# Minibinder mutations against a methyl-accepting chemotaxis protein

The target was a methyl-accepting chemotaxis protein from a Euryarchaeota archaeon, possibly a single domain of it.

Target sequence: MSSEQGAKVEPDQHLLTEEEREKILDRTHSLFVWAGHFVPEKEILDGIEVDLRNLVYILRTKKGITEEDREMAHALIRKLGERKRELEARLAHDQITLKLANDLFDEIGGIVKAINALHDVEFSDQLEVDKQAIMNRVKDERRWLHYLEKIKMATKL

Starting binder sequence: MSKEEKKRLLYRRIRELLAKAVRKGYSNEEIAEGVEEIAKEIGVNPELARMVARYVLELAEELGHDLADYIPYYSQLITEVVEELENE

Co-folded model of the target and the binder:
């Protein structure tokens, strides 16, 4: 008679252990969560089913992003963030199977992918503007610190 | 480590730091200190990285952006400015 203590447990029959829960939750914060995911075809936002993949595609490929488009991208990011936090709360607190936990993880990954894509729409061209602004501030402070070192050396000599 | 590998690792580490900062309620100074430590570990100028992080976080506050909603953007901004300034 052999003991089958290591026998495979089907995910839809296996309740999520706390160790498994922590591991899956840690993965939701990893940069790699979206590497193998796609923007979901559909998502429920505020109780309304949205053709998310198509909407993200349209916004990303649109020529001449308007301010209205940026406002829409921002609103979508906020709503997707709310949905993501709802799913994370379920993953963190609910008594669920391993299969459902993996399904929640996959949905979270798809939402993160969508959010990242929408950041590109919202911040189209803005990244370069902000980079230059920050670089200028850093360069100004470095010049000031260099000047202060010259004053310090001159007053000590 | 190649320049591209350093940039990718810097982005990953900063993104993880910002996510933790949002969860734990880190101050801007604590975030900037974390960026400095990440830079030390990777071999990127730590004083430069800290200074960049400080100004980026100030920009986020000036724009009224909740960091929790903009982690990828600000992680990218810090990373790209650090890389660009190091190459000058």

All structures and binding effects described here were predicted by computation, with nothing measured experimentally.

## Helix 3 and the binder's C-terminal end

Round 1 introduced Y55L/V81L, which ranked worse than the starting design and was dropped. On binder helix 3, Tyr55 had lain against the target's Ile134, Arg137, Val138 and Glu141, hydrogen-bonding to the last. Val81, on helix 4, had touched target Lys131, Ile134 and Met135. The mutant could not be placed reliably, so neither leucine's contacts could be interpreted.

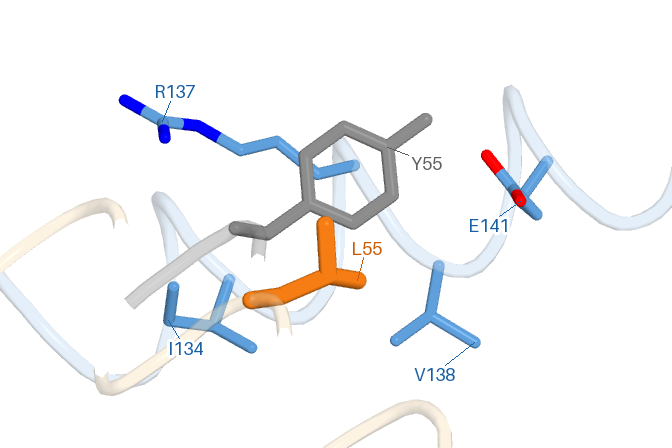
Y55L beside target Ile134, Arg137, Val138 and Glu141, with the old side chain in gray, the new in orange and target residues in blue. These views use one predicted model apiece and draw its polar contacts as dashes; some don't hold up in repeat predictions, and the text doesn't count them.

In round 2, V52T/L63R came out ahead in the prediction and became the current lead. Both mutations lay on helix 3. Thr52 only grazed target Ile134 and Val138, as valine had, while Arg63 formed a salt bridge with target Asp130 where leucine had made no lasting contact. That charge pair was the likelier benefit, though it was not tested alone. Binder Arg12 also lost its contact with target Leu31.

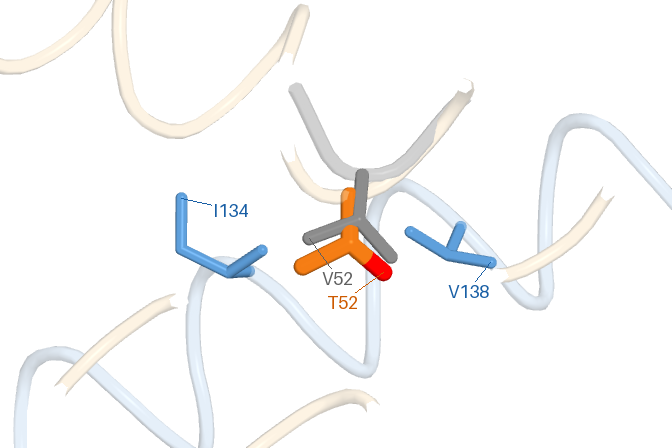
V52T near target Ile134 and Val138.

Round 3, R54K/E88Q, was expected to enhance affinity and was carried forward too. Lys54 scarcely reached target Glu141, with which arginine had formed a salt bridge. At the binder's tail, Gln88 replaced a salt bridge to target Lys139 with a hydrogen bond. These weaker-looking contacts did not explain the gain.

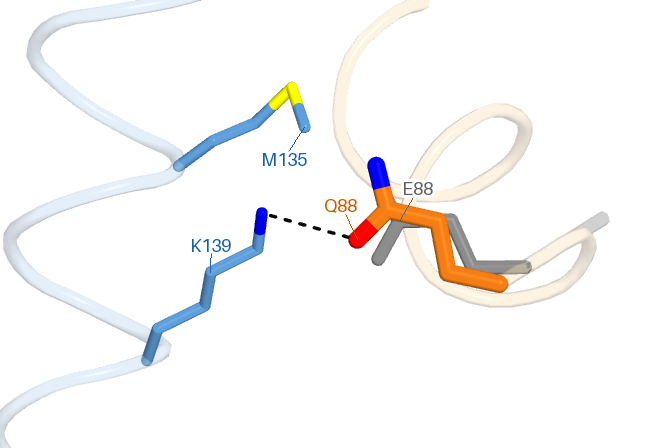
E88Q with target Met135 and Lys139.

## Helix 4 and the adjoining face of helix 3

With Y74F in round 4, computed binding went down sharply, and the current lead stood. Tyr74 on helix 4 had only brushed target Phe123, and phenylalanine made no persistent contact, although binder Arg23 gained a hydrogen bond to target His29. The contacts hardly explained so large a loss; perhaps the hydroxyl supported the binder's own structure.

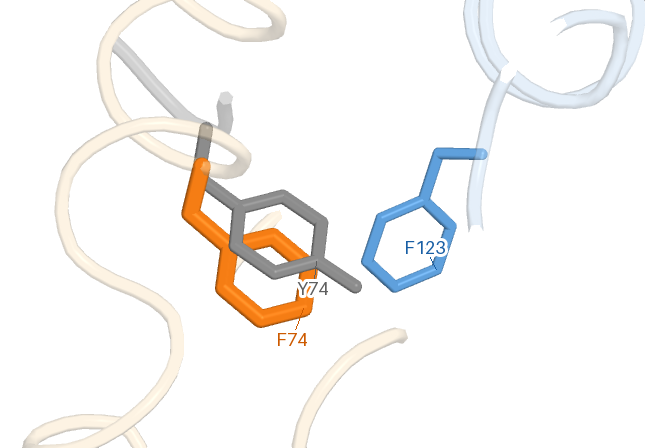
Y74F near target Phe123.

Round 5 tried V56E/L59N, which was far inferior by the score and was discarded. Both original helix 3 residues had rested on target Ile134, with Leu59 also meeting Asp130. Their polar replacements made only glancing contact, and binder Glu62 lost its salt bridge to target Arg137. Removing nonpolar cover from the isoleucine probably cost more than a new contact between binder Glu16 and target Leu31 returned.

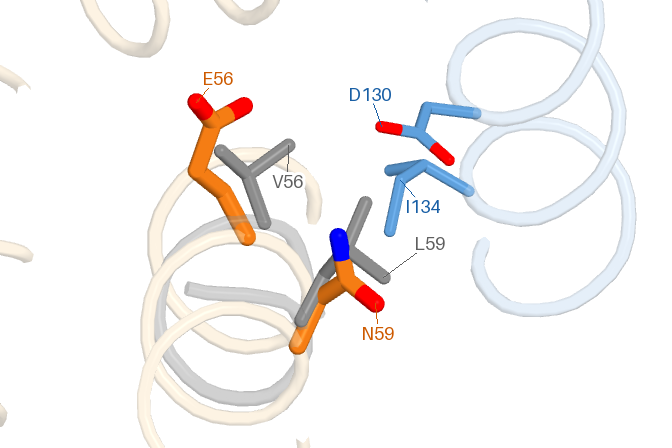
V56E/L59N with target Asp130 and Ile134.

D69R/E84V, in round 6, ranked much worse and was not kept. Asp69 on helix 4 had touched target Ile77, paired with Arg85 and hydrogen-bonded through its backbone to His119; arginine merely skimmed target Asn116. Binder Asp66 lost its own bridge to that Arg85, suggesting that the charge reversal disturbed the surrounding region. Farther along the helix, Val84 kept target Met135 but gave up the salt bridge to Lys131, so either mutation could have contributed.

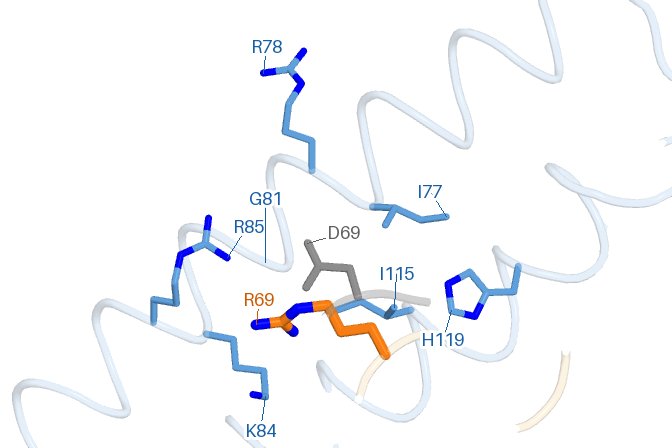
D69R among target residues including Ile77, Arg85 and His119.

Round 7 brought E62W/L77Y, which was expected to reduce affinity greatly and was set aside. Trp62 on helix 3 forfeited the bridge to target Arg137 and found no partner. Tyr77 on helix 4 kept leucine's contacts with target Leu127, Asp130 and Lys131, adding Ile134 and hydrogen bonds to the target backbone. However, binder Leu59 and Val81 lost packing, so the larger ring may have displaced its neighbors.

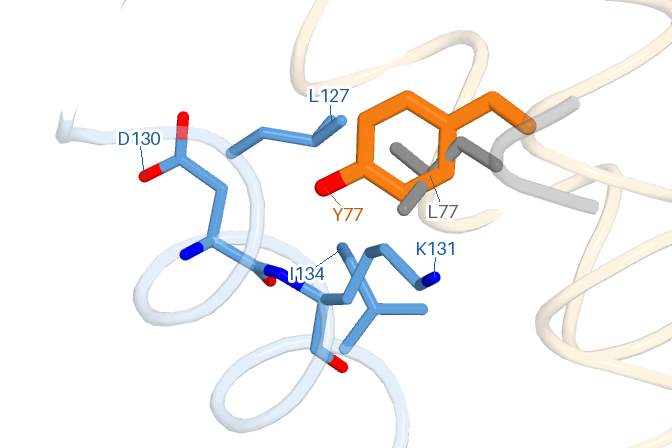
L77Y against target Leu127, Asp130, Lys131 and Ile134.

In round 8, Y70F/I71K came out far behind in the prediction and was rejected. Tyr70 on helix 4 had hydrogen-bonded to target His74 and Glu122 while nestling against Ile77, His119, Glu122 and Phe123. Phenylalanine retained only a faint touch on Phe123, and Lys71 lost isoleucine's contact with target Phe32. The hydroxyl may have anchored the ring, but its removal was not tested separately.

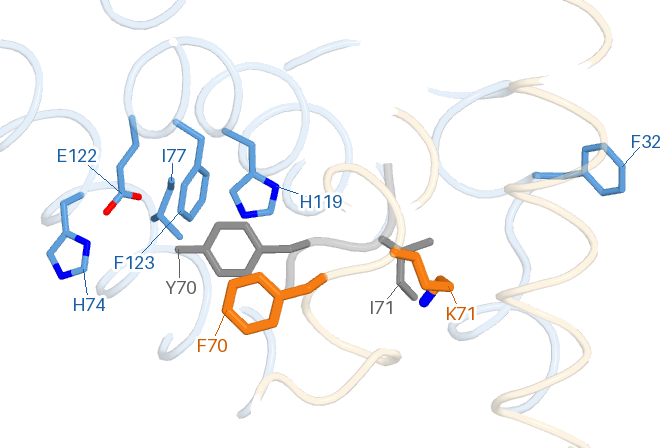
Y70F/I71K with target Phe32, His74, Ile77, His119, Glu122 and Phe123.

Y73E/L77F was far inferior by the score in round 9, leaving the current lead unchanged. Tyr73 on helix 4 had contacted target Phe123 and Leu127 and hydrogen-bonded to Asp130, beside binder Leu77. No dependable arrangement of the mutant complex emerged. An acid near the target's aspartate and extra bulk at binder position 77 were both plausible causes.

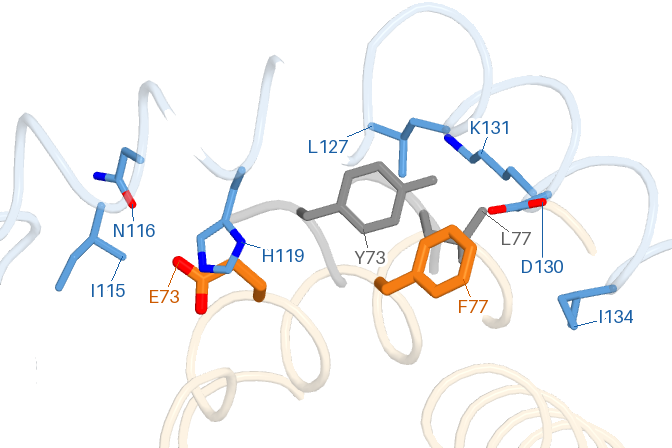
Y73E/L77F with target residues including His119, Leu127, Asp130 and Lys131.

## Around target Glu141, His119 and His29

Round 10 tested Y55A alone; it ranked worse and was dropped. Alanine still touched target Ile134 and Arg137 but lost Val138 and Glu141, including the hydrogen bond. Tyrosine's reach and polar tip therefore seemed useful along this target helix.

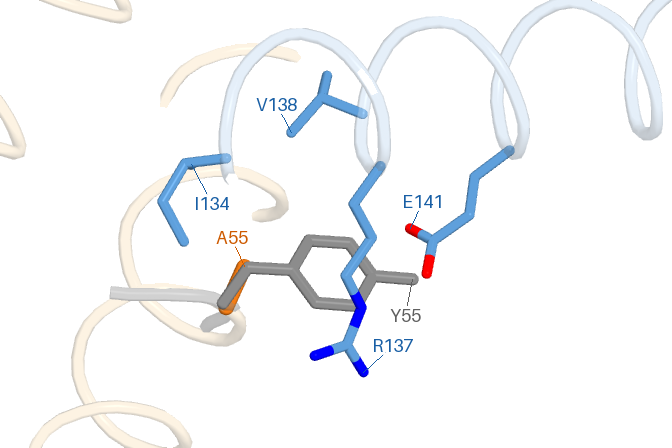
Y55A with target Ile134, Arg137, Val138 and Glu141.

K54R/P72L left computed binding essentially unchanged in round 11 and was not adopted. Arg54 restored the salt bridge to target Glu141, while Leu72 on helix 4 kept proline's contact with target Phe32 but lost His119. The effects may have cancelled, or both may have been small.

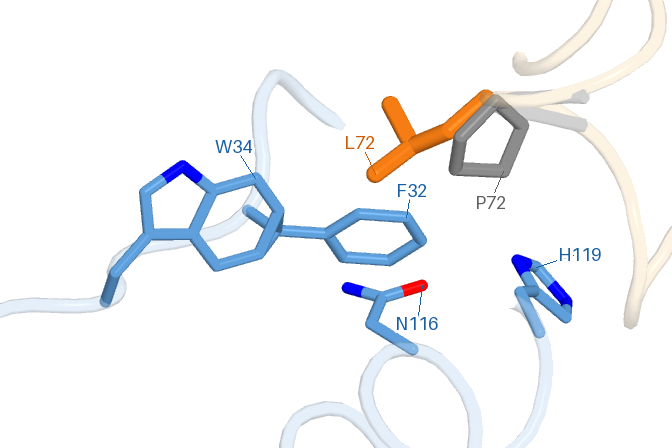
P72L near target Phe32, Trp34, Asn116 and His119.

Round 12, D69S, was expected to reduce affinity substantially, so Asp69 stayed. Serine preserved the backbone hydrogen bond to target His119 but lost both the Ile77 contact and the Arg85 salt bridge. This single mutation pointed to the acidic side chain itself, consistent with round 6.

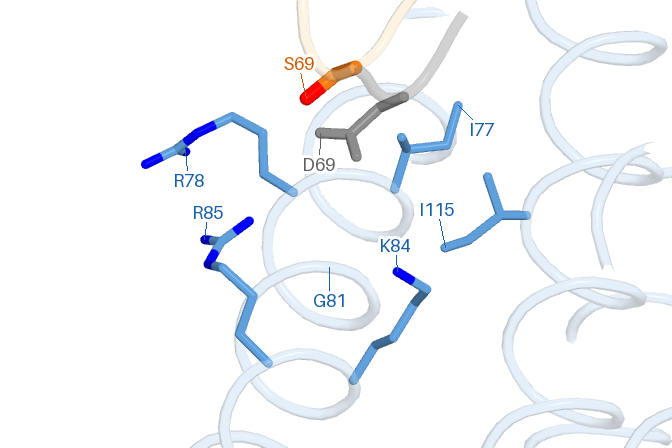
D69S with target residues including Ile77, Lys84 and Arg85.

In round 13, R23Y/L48M came out behind in the prediction and was discarded. Tyr23 on helix 1 touched target His29 as arginine had, and Met48 on helix 3 added target Val138 to the existing Arg142 contact. Elsewhere, despite some new packing, binder His65 lost its hydrogen bond to target Glu122 and binder Glu80 its bridge to target Lys131. Those indirect losses may have decided the result.

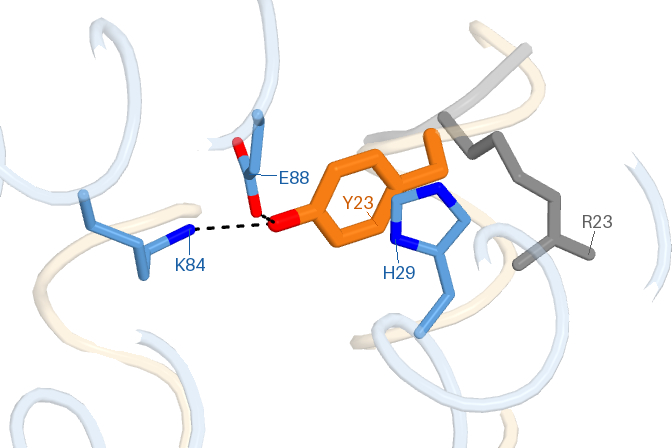
R23Y near target His29, Lys84 and Glu88.

P72M/E84D was inferior by the score in round 14 and was not retained. Met72 contacted target Asn116 in place of Phe32 and His119, whereas Asp84 kept both the salt bridge to target Lys131 and the Met135 contact. The visible change lay with methionine, though the shorter acid could not be excluded as a cause.

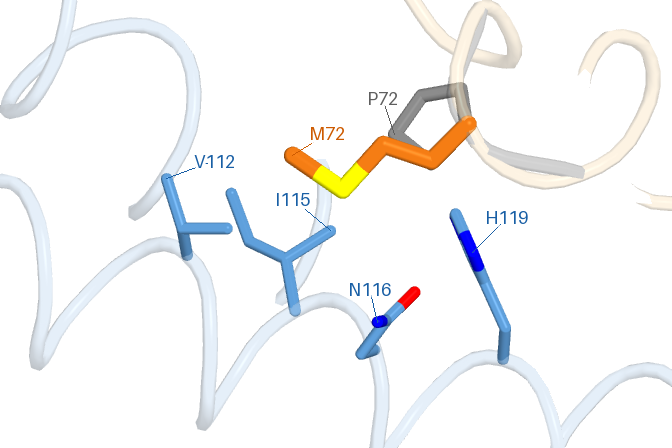
P72M near target Val112, Ile115, Asn116 and His119, with the old binder laid onto the new pose.

Computed binding went down steeply with K54F in round 15, and lysine remained. Lys54 had been only marginally in touch with target Glu141, and phenylalanine had no stable partner. Since both lysine and arginine had been tolerated, a flexible positive side chain probably suited this acidic neighbor even without a steady bridge.

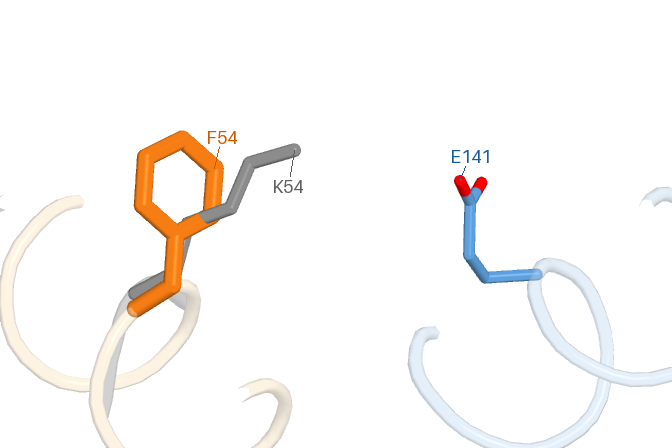
K54F near target Glu141.

## The target surface from His119 to Glu141

Round 16, L77G, ranked far worse and was dropped. Glycine lost all of leucine's packing against target Leu127, Asp130 and Lys131, and may also have destabilized helix 4. With the aromatic replacements also faring poorly, albeit in double mutants, a medium-sized nonpolar side chain appeared to fit best.

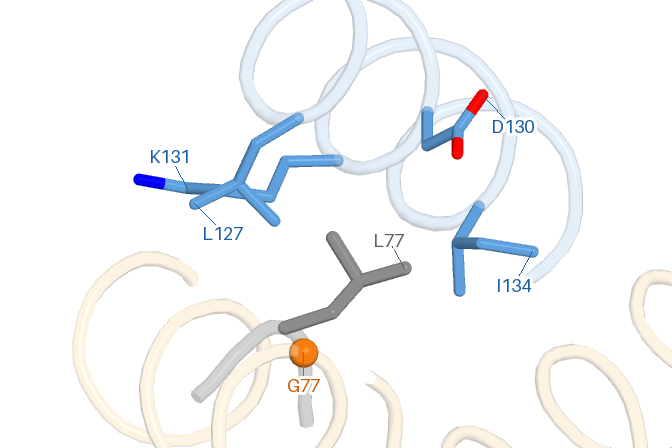
L77G with target Leu127, Asp130, Lys131 and Ile134.

Y73V, in round 17, was superior by the score and became the current lead. Valine gave up target Leu127 and the hydrogen bond to Asp130, kept Phe123 and picked up His119. The salt bridges from binder Glu62 and Glu80 to target Arg137 and Lys131 also disappeared. A compact nonpolar group may have seated the helix better, although the contacts alone did not establish why.

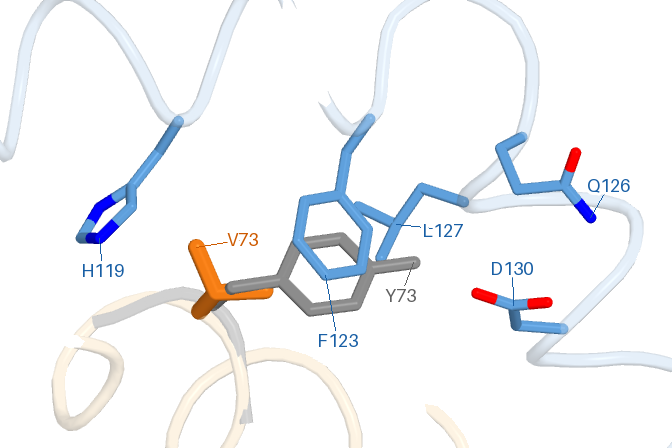
Y73V with target His119, Phe123, Gln126, Leu127 and Asp130.

In round 18, Y55D/Y70K came out far behind in the prediction and was rejected. The tyrosines had covered separate target patches, Tyr55 from Ile134 to Glu141 and Tyr70 around Ile77, His119, Glu122 and Phe123. With charged residues replacing both, the binder's placement was too uncertain to read, plausibly because two anchors had gone at once.

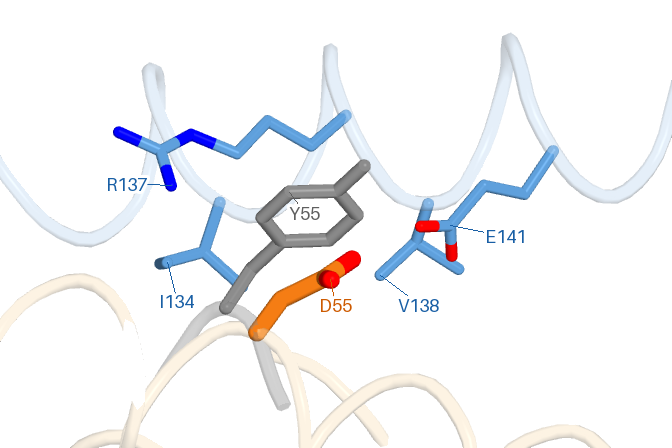
Y55D with target Ile134, Arg137, Val138 and Glu141.

## The interface as a whole

The best design came from round 17 and carried V52T/R54K/L63R/Y73V/E88Q. It ranked far better than the start and had a confidently predicted interface.

Final binder sequence: MSKEEKKRLLYRRIRELLAKAVRKGYSNEEIAEGVEEIAKEIGVNPELARMTAKYVLELAEERGHDLADYIPVYSQLITEVVEELENQ

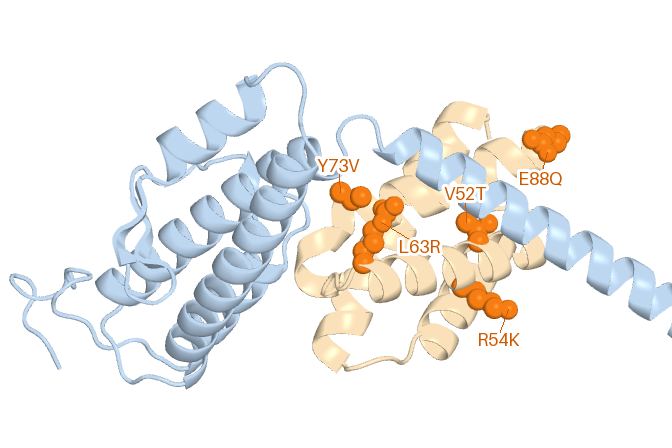
The whole final complex, with the target in pale blue, the binder in pale orange and side chains that differ from the start as orange spheres.

The predictions favored nonpolar cover along the target surface from Leu127 to Val138, supplied by binder Val56, Leu59, Leu77 and Val81 and extended by Met51 and Leu85, which were never varied. They favored tyrosines at binder positions 55 and 70, combining broad packing with hydrogen bonds to target Glu141 and Glu122, respectively. Near target His119 and Phe123, compact Val73 was preferred, and no variant replacing binder Pro72 ranked better.

Around this core, the predictions favored complementary charges: binder Asp69 facing target Arg85, and a basic residue at position 54 facing target Glu141, a salt bridge that Lys54 did form in the final model. Binder Arg63 opposite target Asp130 and an acid at position 84 opposite target Lys131 fitted the same pattern, on less direct evidence, while neutral Gln88 sufficed beside target Lys139.

The changes to avoid, by these predictions, were polar replacements over target Ile134, glycine or probably aromatic bulk at binder position 77, removal of the charge at 54 or 69, and loss of the binder's Tyr55, Tyr70 or even the lightly contacting Tyr74.